An arginine on a loop marks one end of this binding site, which runs across a sheet of aromatic and aliphatic side chains to a basic loop. The target is a galectin from the hagfish Eptatretus burgeri, and the binder is a 66-residue helical miniprotein.

Target sequence: MASLLTVPVPSHYFHILLQNLQPGPCPQDSYVKGTVAERFPLASSRQNILKIVLHEGMQDEETPAHITINVYFFGSLAEEADSTIREADLLALTGFQVTNSPSRKKDGHFHLQLELSKEDHSVVFF

Starting binder: SREERLYLAFRIYMFLTVAEIEKPEFEEEIKDGEASEEDKQAARNFIEFFEGNEGRLDALVEELRQ

This is the structural model for those sequences.
Amino acid sequence: MASLLTVPVPSHYFHILLQNLQPGPCPQDSYVKGTVAERFPLASSRQNILKIVLHEGMQDEETPAHITINVYFFGSLAEEADSTIREADLLALTGFQVTNSPSRKKDGHFHLQLELSKEDHSVVFF
Amino acid sequence: SREERLYLAFRIYMFLTVAEIEKPEFEEEIKDGEASEEDKQAARNFIEFFEGNEGRLDALVEELRQ
Repeated sequence: MASLLTVPVPSHYFHILLQNLQPGPCPQDSYVKGTVAERFPLASSRQNILKIVLHEGMQDEETPAHITINVYFFGSLAEEADSTIREADLLALTGFQVTNSPSRKKDGHFHLQLELSKEDHSVVFF
Repeated sequence: SREERLYLAFRIYMFLTVAEIEKPEFEEEIKDGEASEEDKQAARNFIEFFEGNEGRLDALVEELRQ
């Protein structure tokens, strides 16, 4: 099953704002959207892992609401994401798990984080 | 069930993967003159928890996969 697709997210999927995320699995037929603000080198520890930071902004708001969130890709999905995802790419993500970020407040990012894997059938839309 | 055990093992393995990657950043925070003492202590607690439990969690992953 392909996990990174150069097609739009299906039109019936619901766009969840990062501020409304809750711990647990991604809701059915739902996605988050953001721009890759930073991507880290592919790392190899117990398994391959790629970290990126996504930025979600409200472009037409007079009061800017900017949320950045840590996103991790695992295993073979991390390798595929490493070869495909670039800074400034606009991504839609689905099938992720939401967990509390161990980073706390040190990096200034959202206190929840996203974890994507083939085990969870995560999908990236470009 | 076996499927539930394998998924739990996978989730623990993901936690260990992230913790191992984040540990150096927590170590840097402890040395950061701008970080609050509360943040530094939380970082120390995280490192102690991870280092104190890493072996047991690795063993649990292997046990769950059997």

The binder lays its first helix across the site, while its second helps surround that arginine, target Arg46. Every structure here, and every gain, loss or tie, is a computational estimate rather than a measurement. All substitutions are in the binder, and each variant is compared with the parent sequence, the best design so far.

## Variant 1: position 25

Glu25 to Trp gives a poorer predicted binder. The glutamate forms a salt bridge with target Lys51, though it lies near the like charge of target Asp107. Tryptophan only grazes both, apparently giving up an ion pair for little packing.

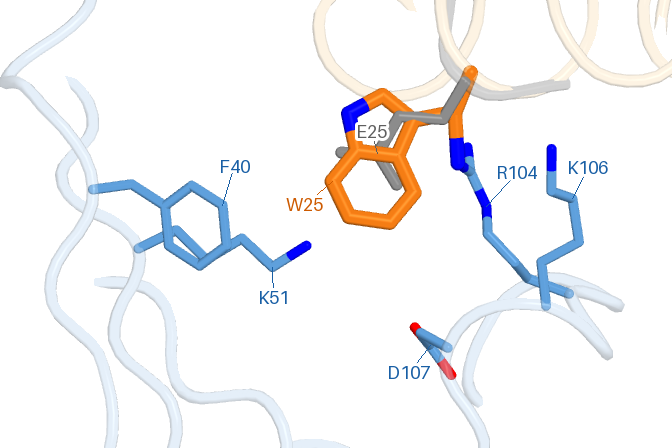
Glu25 to Trp near target Lys51 and Asp107, with the old side chain gray, the new one orange and target residues blue. Throughout, dashed lines are the polar contacts of just the one model drawn; the text goes by what most predictions agree on, which may be fewer bonds.

## Variant 2: position 13

Tyr13 to Leu makes a better predicted binder and becomes the parent sequence. Leucine keeps the packing against target Arg46 and Gln47 but loses the hydrogen bond to the Arg46 backbone. Binder Ile21 now reaches target Tyr72, so the smaller side chain may let the helix settle closer.

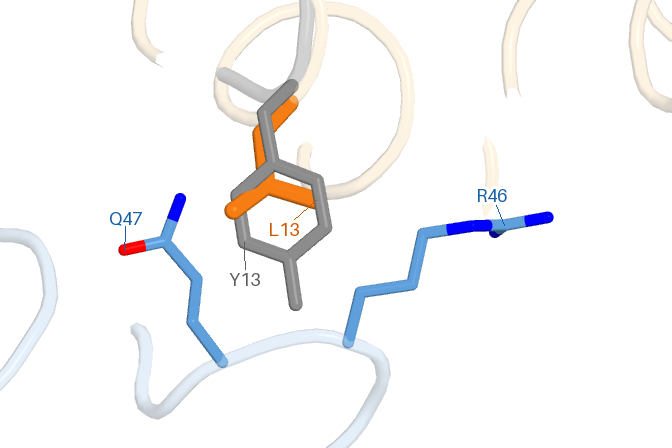
Tyr13 to Leu beside target Arg46 and Gln47.

## Variant 3: positions 11, 22, 29 and 38

Arg11 to Lys, Glu22 to Met, Glu29 to Asp and Glu38 to Asp together make a much poorer predicted binder. Lys11 keeps the salt bridge to target Asp120 but not to Glu115. Met22 exchanges polar bonds with target Lys51 and Tyr72 for loop packing. Asp29 pairs with target Lys106, while Asp38 loses target Lys105. The net loss of ion pairs may be responsible.

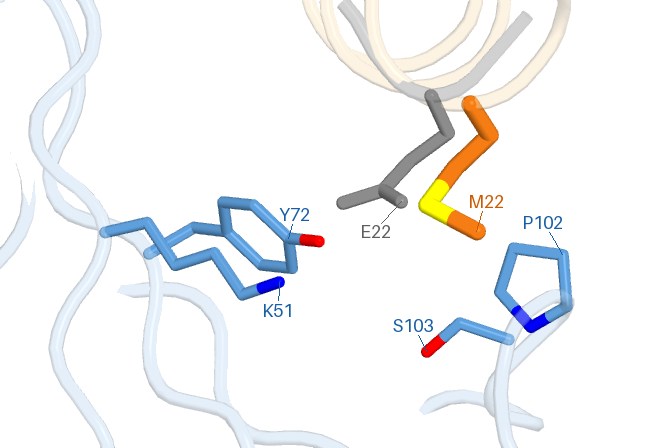
Glu22 to Met among target Lys51, Tyr72, Pro102 and Ser103.

## Variant 4: positions 11, 17, 20 and 25

With Arg11 to Gln, Thr17 to Val, Glu20 to Asp and Glu25 to Asp, the result is a far poorer predicted binder. No reliable docking emerges, so the new contacts are unknown. The parent's salt bridges from Arg11 to target Glu115 and Asp120, and from Glu20 to target Arg46, are plausible casualties.

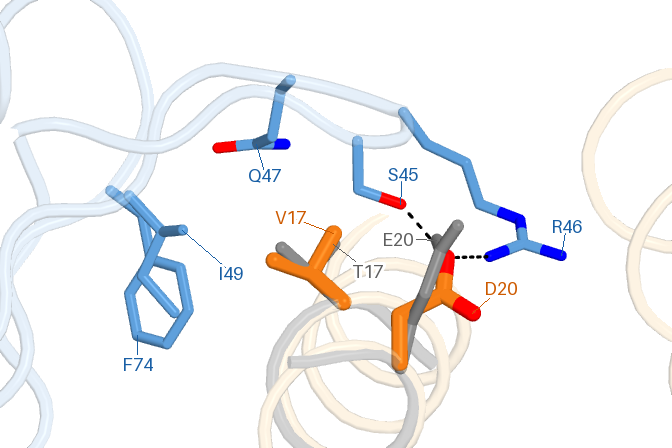
Thr17 to Val and Glu20 to Asp near target Ser45, Arg46, Gln47 and Ile49.

## Variant 5: position 22

Glu22 to Trp yields a poorer predicted binder. The indole still hydrogen-bonds to target Tyr72 and rests on Pro102, but the salt bridge to target Lys51 disappears. Binder Ile21, Phe26 and Phe46 each lose a contact, suggesting that the bulky ring displaces its neighbours.

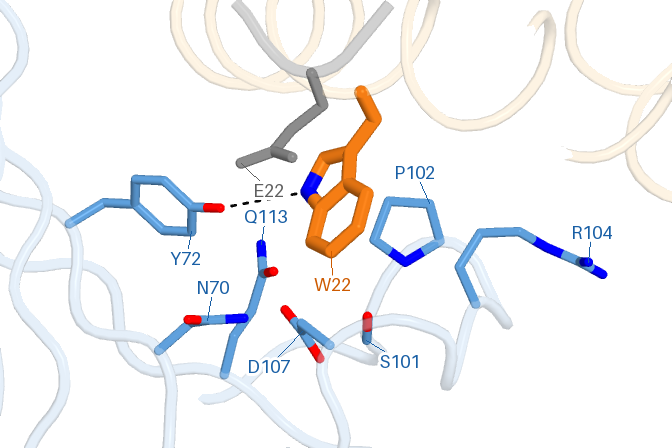
Glu22 to Trp near target Tyr72 and Pro102.

## Variant 6: positions 10, 13, 22 and 48

Combining Phe10 to Arg, Leu13 to Asp, Glu22 to Trp and Glu48 to Lys gives a comparable predicted binder, and the parent stays. Arg10 pairs with target Asp120, and Asp13 with target Arg46, which loses its bridge to binder Glu20. Trp22 again forfeits target Lys51, and position 48 stays off the interface. Gains and losses may be cancelling.

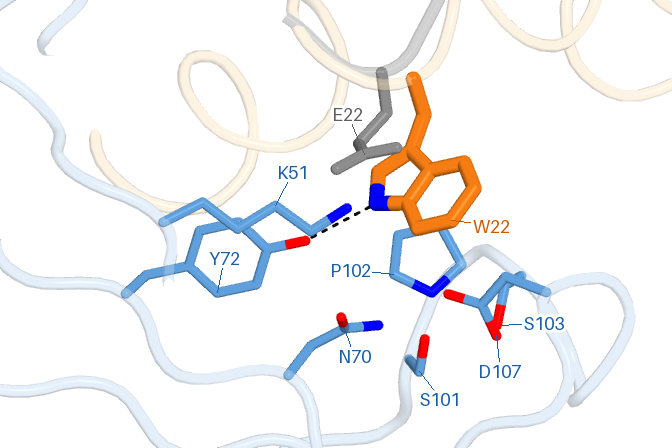
Glu22 to Trp among target Lys51, Tyr72, Pro102 and Asp107.

## Variant 7: positions 11, 17, 29 and 58

Arg11 to His, Thr17 to Ala, Glu29 to Gln and Asp58 to Gln produce a poorer predicted binder. Histidine loses both of the arginine's salt bridges, and alanine keeps target Ile49 but not Gln47. Gln29 still touches target Lys106, while Gln58 offers target Arg46 only a hydrogen bond. Charge pairing thins at both ends of that stretch of sheet, though no single substitution can be blamed.

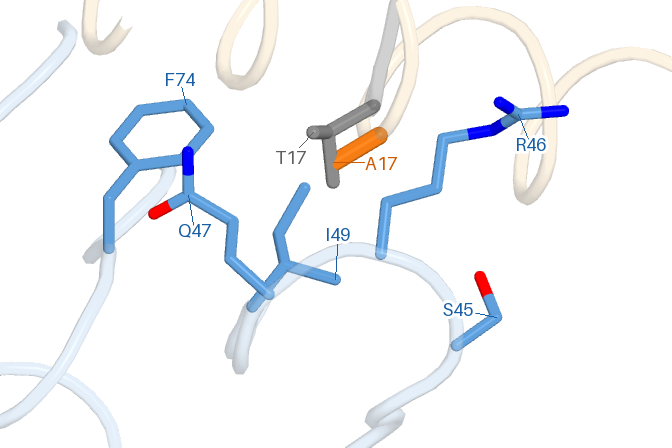
Thr17 to Ala near target Gln47, Ile49 and Phe74.

## Variant 8: position 21

Ile21 to Gln is a poorer predicted binder. Isoleucine touches both Ile49 and Tyr72 on the target's sheet, and glutamine only Ile49. A polar amide probably suits this greasy surface less well.

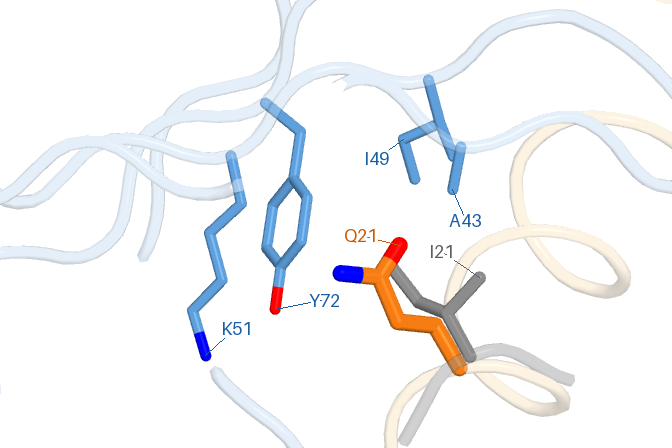
Ile21 to Gln beside target Ile49 and Tyr72.

## Variant 9: positions 18, 20, 29 and 46

Val18 to Asn, Glu20 to Tyr, Glu29 to Asp and Phe46 to Tyr add up to a much poorer predicted binder. The model cannot place it with confidence. In the parent, Val18 lies on target Tyr72 and Phe74 and Glu20 pairs with target Arg46, so hydrophobic packing and an ion pair may fail together.

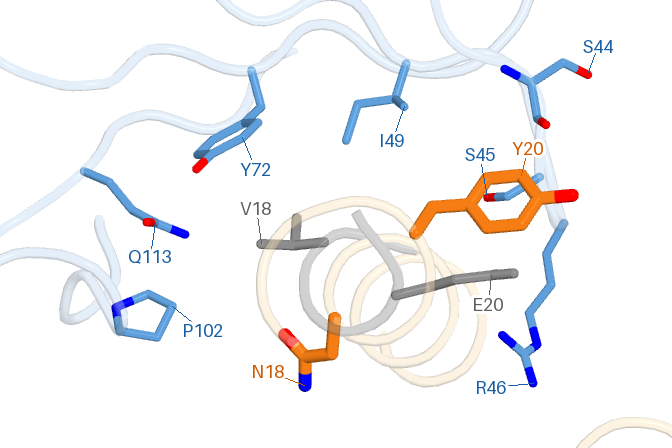
Val18 to Asn and Glu20 to Tyr, laid onto the earlier design's pose, near target Arg46, Ile49 and Tyr72.

## Variant 10: position 20

Glu20 to Leu alone makes a far poorer predicted binder. Glutamate hydrogen-bonds to target Ser45 and forms a salt bridge with Arg46, whereas leucine makes no lasting contact. Binder Leu13 and Leu16 also lose hold of that arginine, which suggests the carboxylate positions it for their packing.

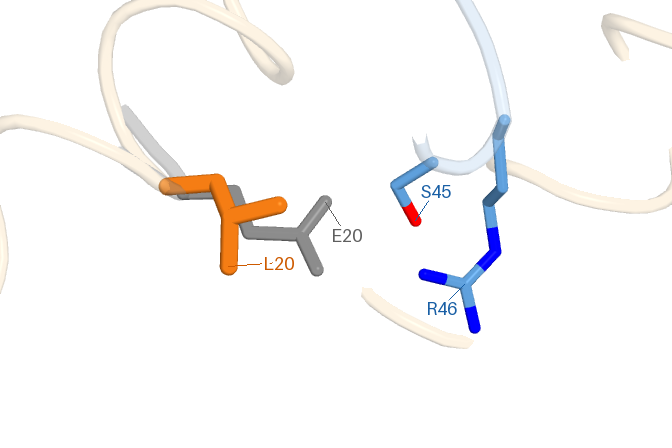
Glu20 to Leu beside target Ser45 and Arg46.

## Variant 11: position 22

With Glu22 to Phe, we get a poorer predicted binder. The ring packs against target Tyr72, Pro102 and Ser103 but can make neither of glutamate's polar bonds. Binder Val18 and Ile21 lose target Tyr72, so the new packing seems to come at its neighbours' expense.

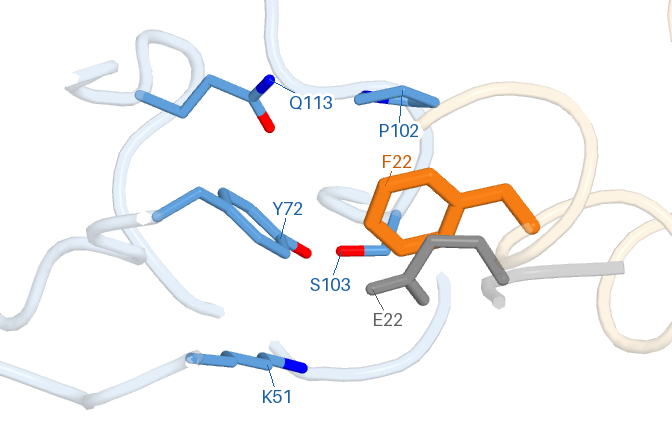
Glu22 to Phe among target Lys51, Tyr72, Pro102 and Ser103.

## Variant 12: position 10

Phe10 to Arg gives a much better predicted binder and is carried forward. Phenylalanine merely rests on target Ser117 and Glu119. Arginine keeps the Glu119 contact, hydrogen-bonds to Ser117 and pairs with target Asp120, which binder Tyr7 releases. This acidic patch seems to suit a flexible side chain better than a rigid ring.

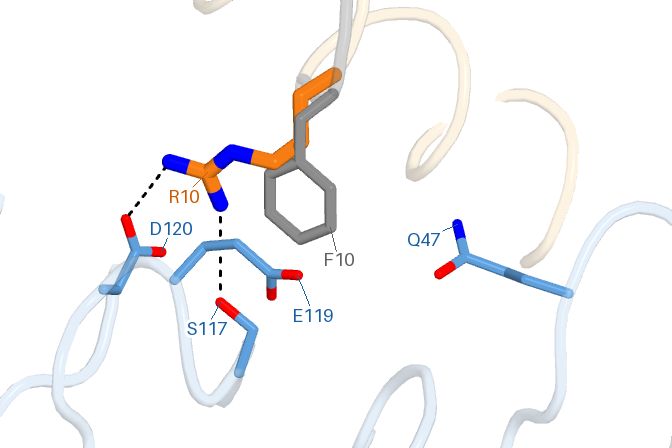
Phe10 to Arg beside target Ser117, Glu119 and Asp120.

## Variant 13: position 22

In the Arg10 background, Glu22 to Trp is a poorer predicted binder. Tryptophan keeps the hydrogen bond to target Tyr72 and spreads over Pro102, Ser103 and Asp107. That apparently does not repay the lost salt bridge to target Lys51.

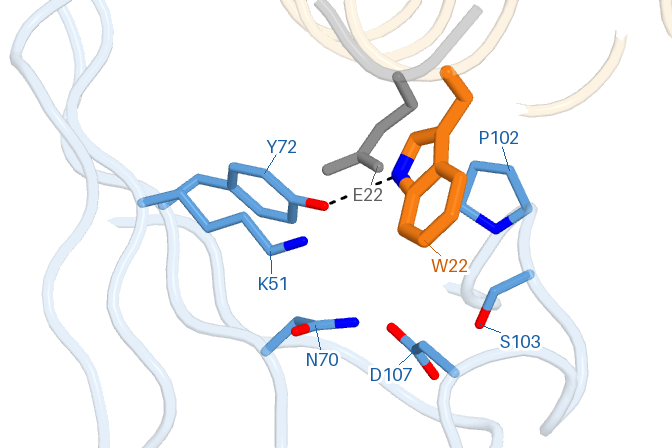
Glu22 to Trp among target Lys51, Tyr72, Pro102 and Ser103.

## Variant 14: position 10

Arg10 to Leu makes an equivalent predicted binder, so arginine stays. Leucine touches only target Glu119, but binder Tyr7 recovers its hydrogen bond to target Asp120. Arginine's salt bridge is therefore dispensable, and its advantage over phenylalanine may owe much to removing the ring.

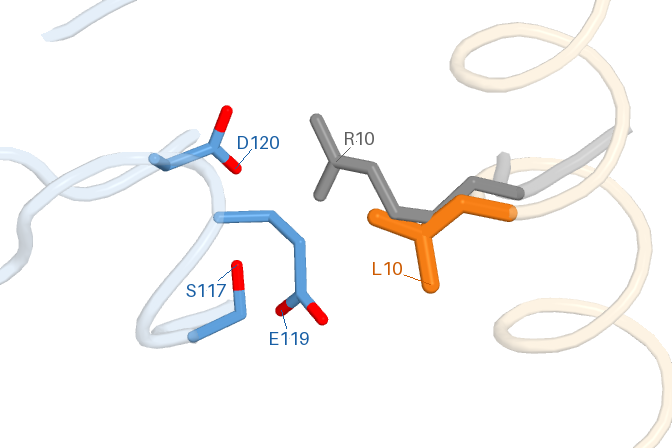
Arg10 to Leu beside target Ser117, Glu119 and Asp120.

## Variant 15: position 49

Binder Phe49 to Trp gives neither a better nor a poorer predicted binder, and is not kept. Neither ring on the second helix makes sustained contact with the target.

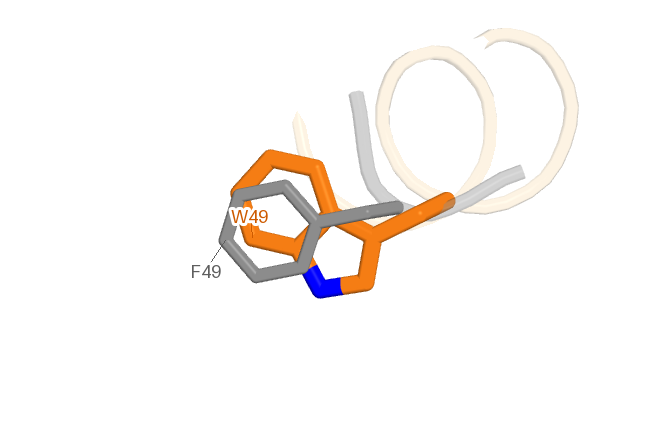
Phe49 to Trp, with no target residue close enough to be drawn.

## Variant 16: position 54

Glu54 to Ser leaves a similar predicted binder, and the parent stands. Serine gives up the packing and salt bridge with target Arg46. Binder Glu20 and Asp58 still pair with that arginine, perhaps making a third acid redundant.

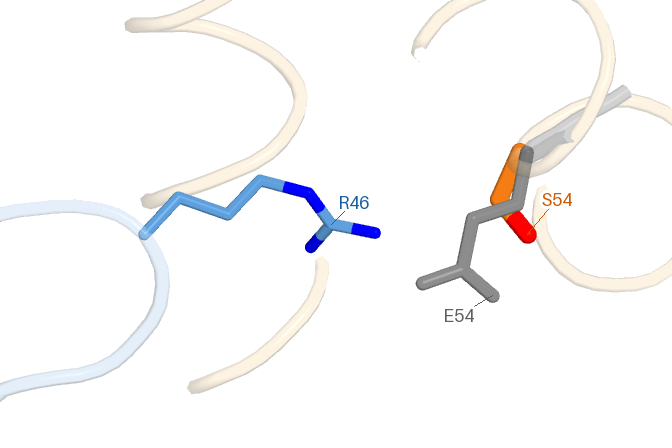
Glu54 to Ser beside target Arg46.

## Variant 17: position 29

Glu29 to Ala is a comparable predicted binder and is not adopted. Alanine loses the salt bridge to target Arg104 and the contact with Lys106. Ion pairs on an exposed loop often contribute little, which may apply here.

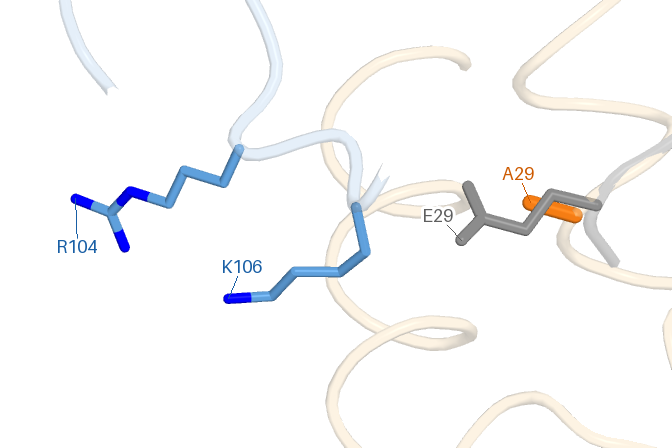
Glu29 to Ala near target Arg104 and Lys106.

## Variant 18: positions 14, 22, 24 and 54

Met14 to Lys, Glu22 to Trp, Pro24 to Lys and Glu54 to Ser together give a better predicted binder, the new parent sequence. Like methionine, Lys14 lies on target Phe74, but it also hydrogen-bonds to Ser117 and pairs with Glu119 and Asp120, taking over polar contacts from binder Arg10. Trp22 packs on target Pro102 and Lys105, while binder Glu25 now bridges target Lys51 and Lys105. Lys24 stays clear of the target, and Ser54 only brushes target Arg46.

Alone, Trp22 is unfavorable and Ser54 neutral. Lys14 is thus an attractive explanation, but it is never isolated from Lys24 or the rest.

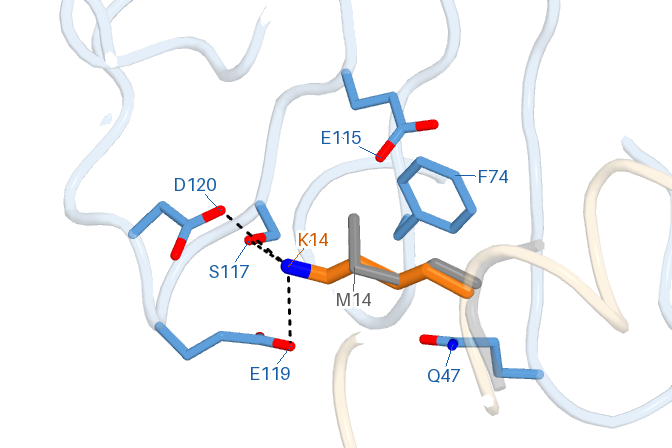
Met14 to Lys among target Phe74, Ser117, Glu119 and Asp120.

## Variant 19: positions 7, 17, 22 and 42

Tyr7 to Glu, Thr17 to Asp, Trp22 to Tyr and Ala42 to Val make a far poorer predicted binder. Glu7 brings a like charge close to target Asp120. Asp17 gains polar bonds to the target's Arg46 loop but leaves Phe74. Tyr22 swaps its hydrogen bond to target Tyr72 for Asn70 and Ser101, and Val42 loses target Arg104. Repulsion and a charge placed against target Ile49 may outweigh the new bonds.

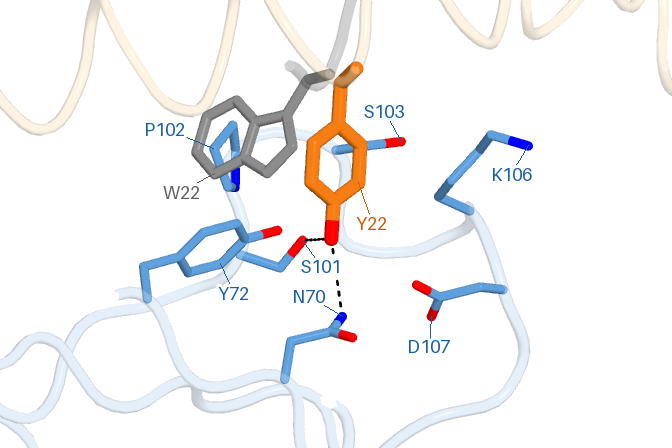
Trp22 to Tyr among target Asn70, Tyr72, Ser101 and Pro102.

## What the target asks of a binder

The best design is variant 18, a far better predicted binder than the start, with a confidently modelled interface. It carries Arg10, Leu13, Lys14, Trp22, Lys24 and Ser54.

Final binder: SREERLYLARRILKFLTVAEIWKKEFEEEIKDGEASEEDKQAARNFIEFFEGNSGRLDALVEELRQ

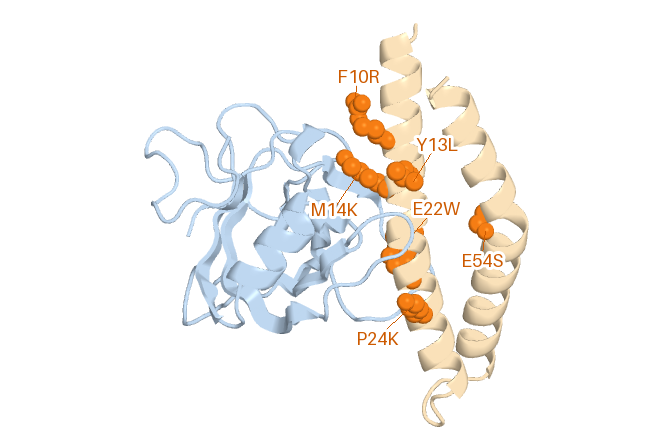
The final complex, with the target pale blue, the binder pale orange and side chains that differ from the start as orange spheres.

The predictions favor a first helix matched to three kinds of surface. At target Arg46, they favor glutamate at binder position 20, supported by Asp58, with leucines at 13 and 16 packing alongside. Over target Ile49, Tyr72 and Phe74, they favor compact, uncharged side chains: Thr17, Val18 and Ile21, although only the last is tested alone. Facing target Glu119 and Asp120, the best design presents Arg11 and Lys14, and position 10 takes arginine or leucine in preference to phenylalanine.

Target Lys51 appears to want an acidic partner from binder position 22 or 25, and an aromatic at 22 is part of an improvement only where Glu25 fills that role. Binder positions 29, 49 and 54 tolerate the single substitutions tried. The predictions argue against removing Glu20 or making position 21 polar and, less directly, against replacing Arg11 or putting an acid beside target Asp120.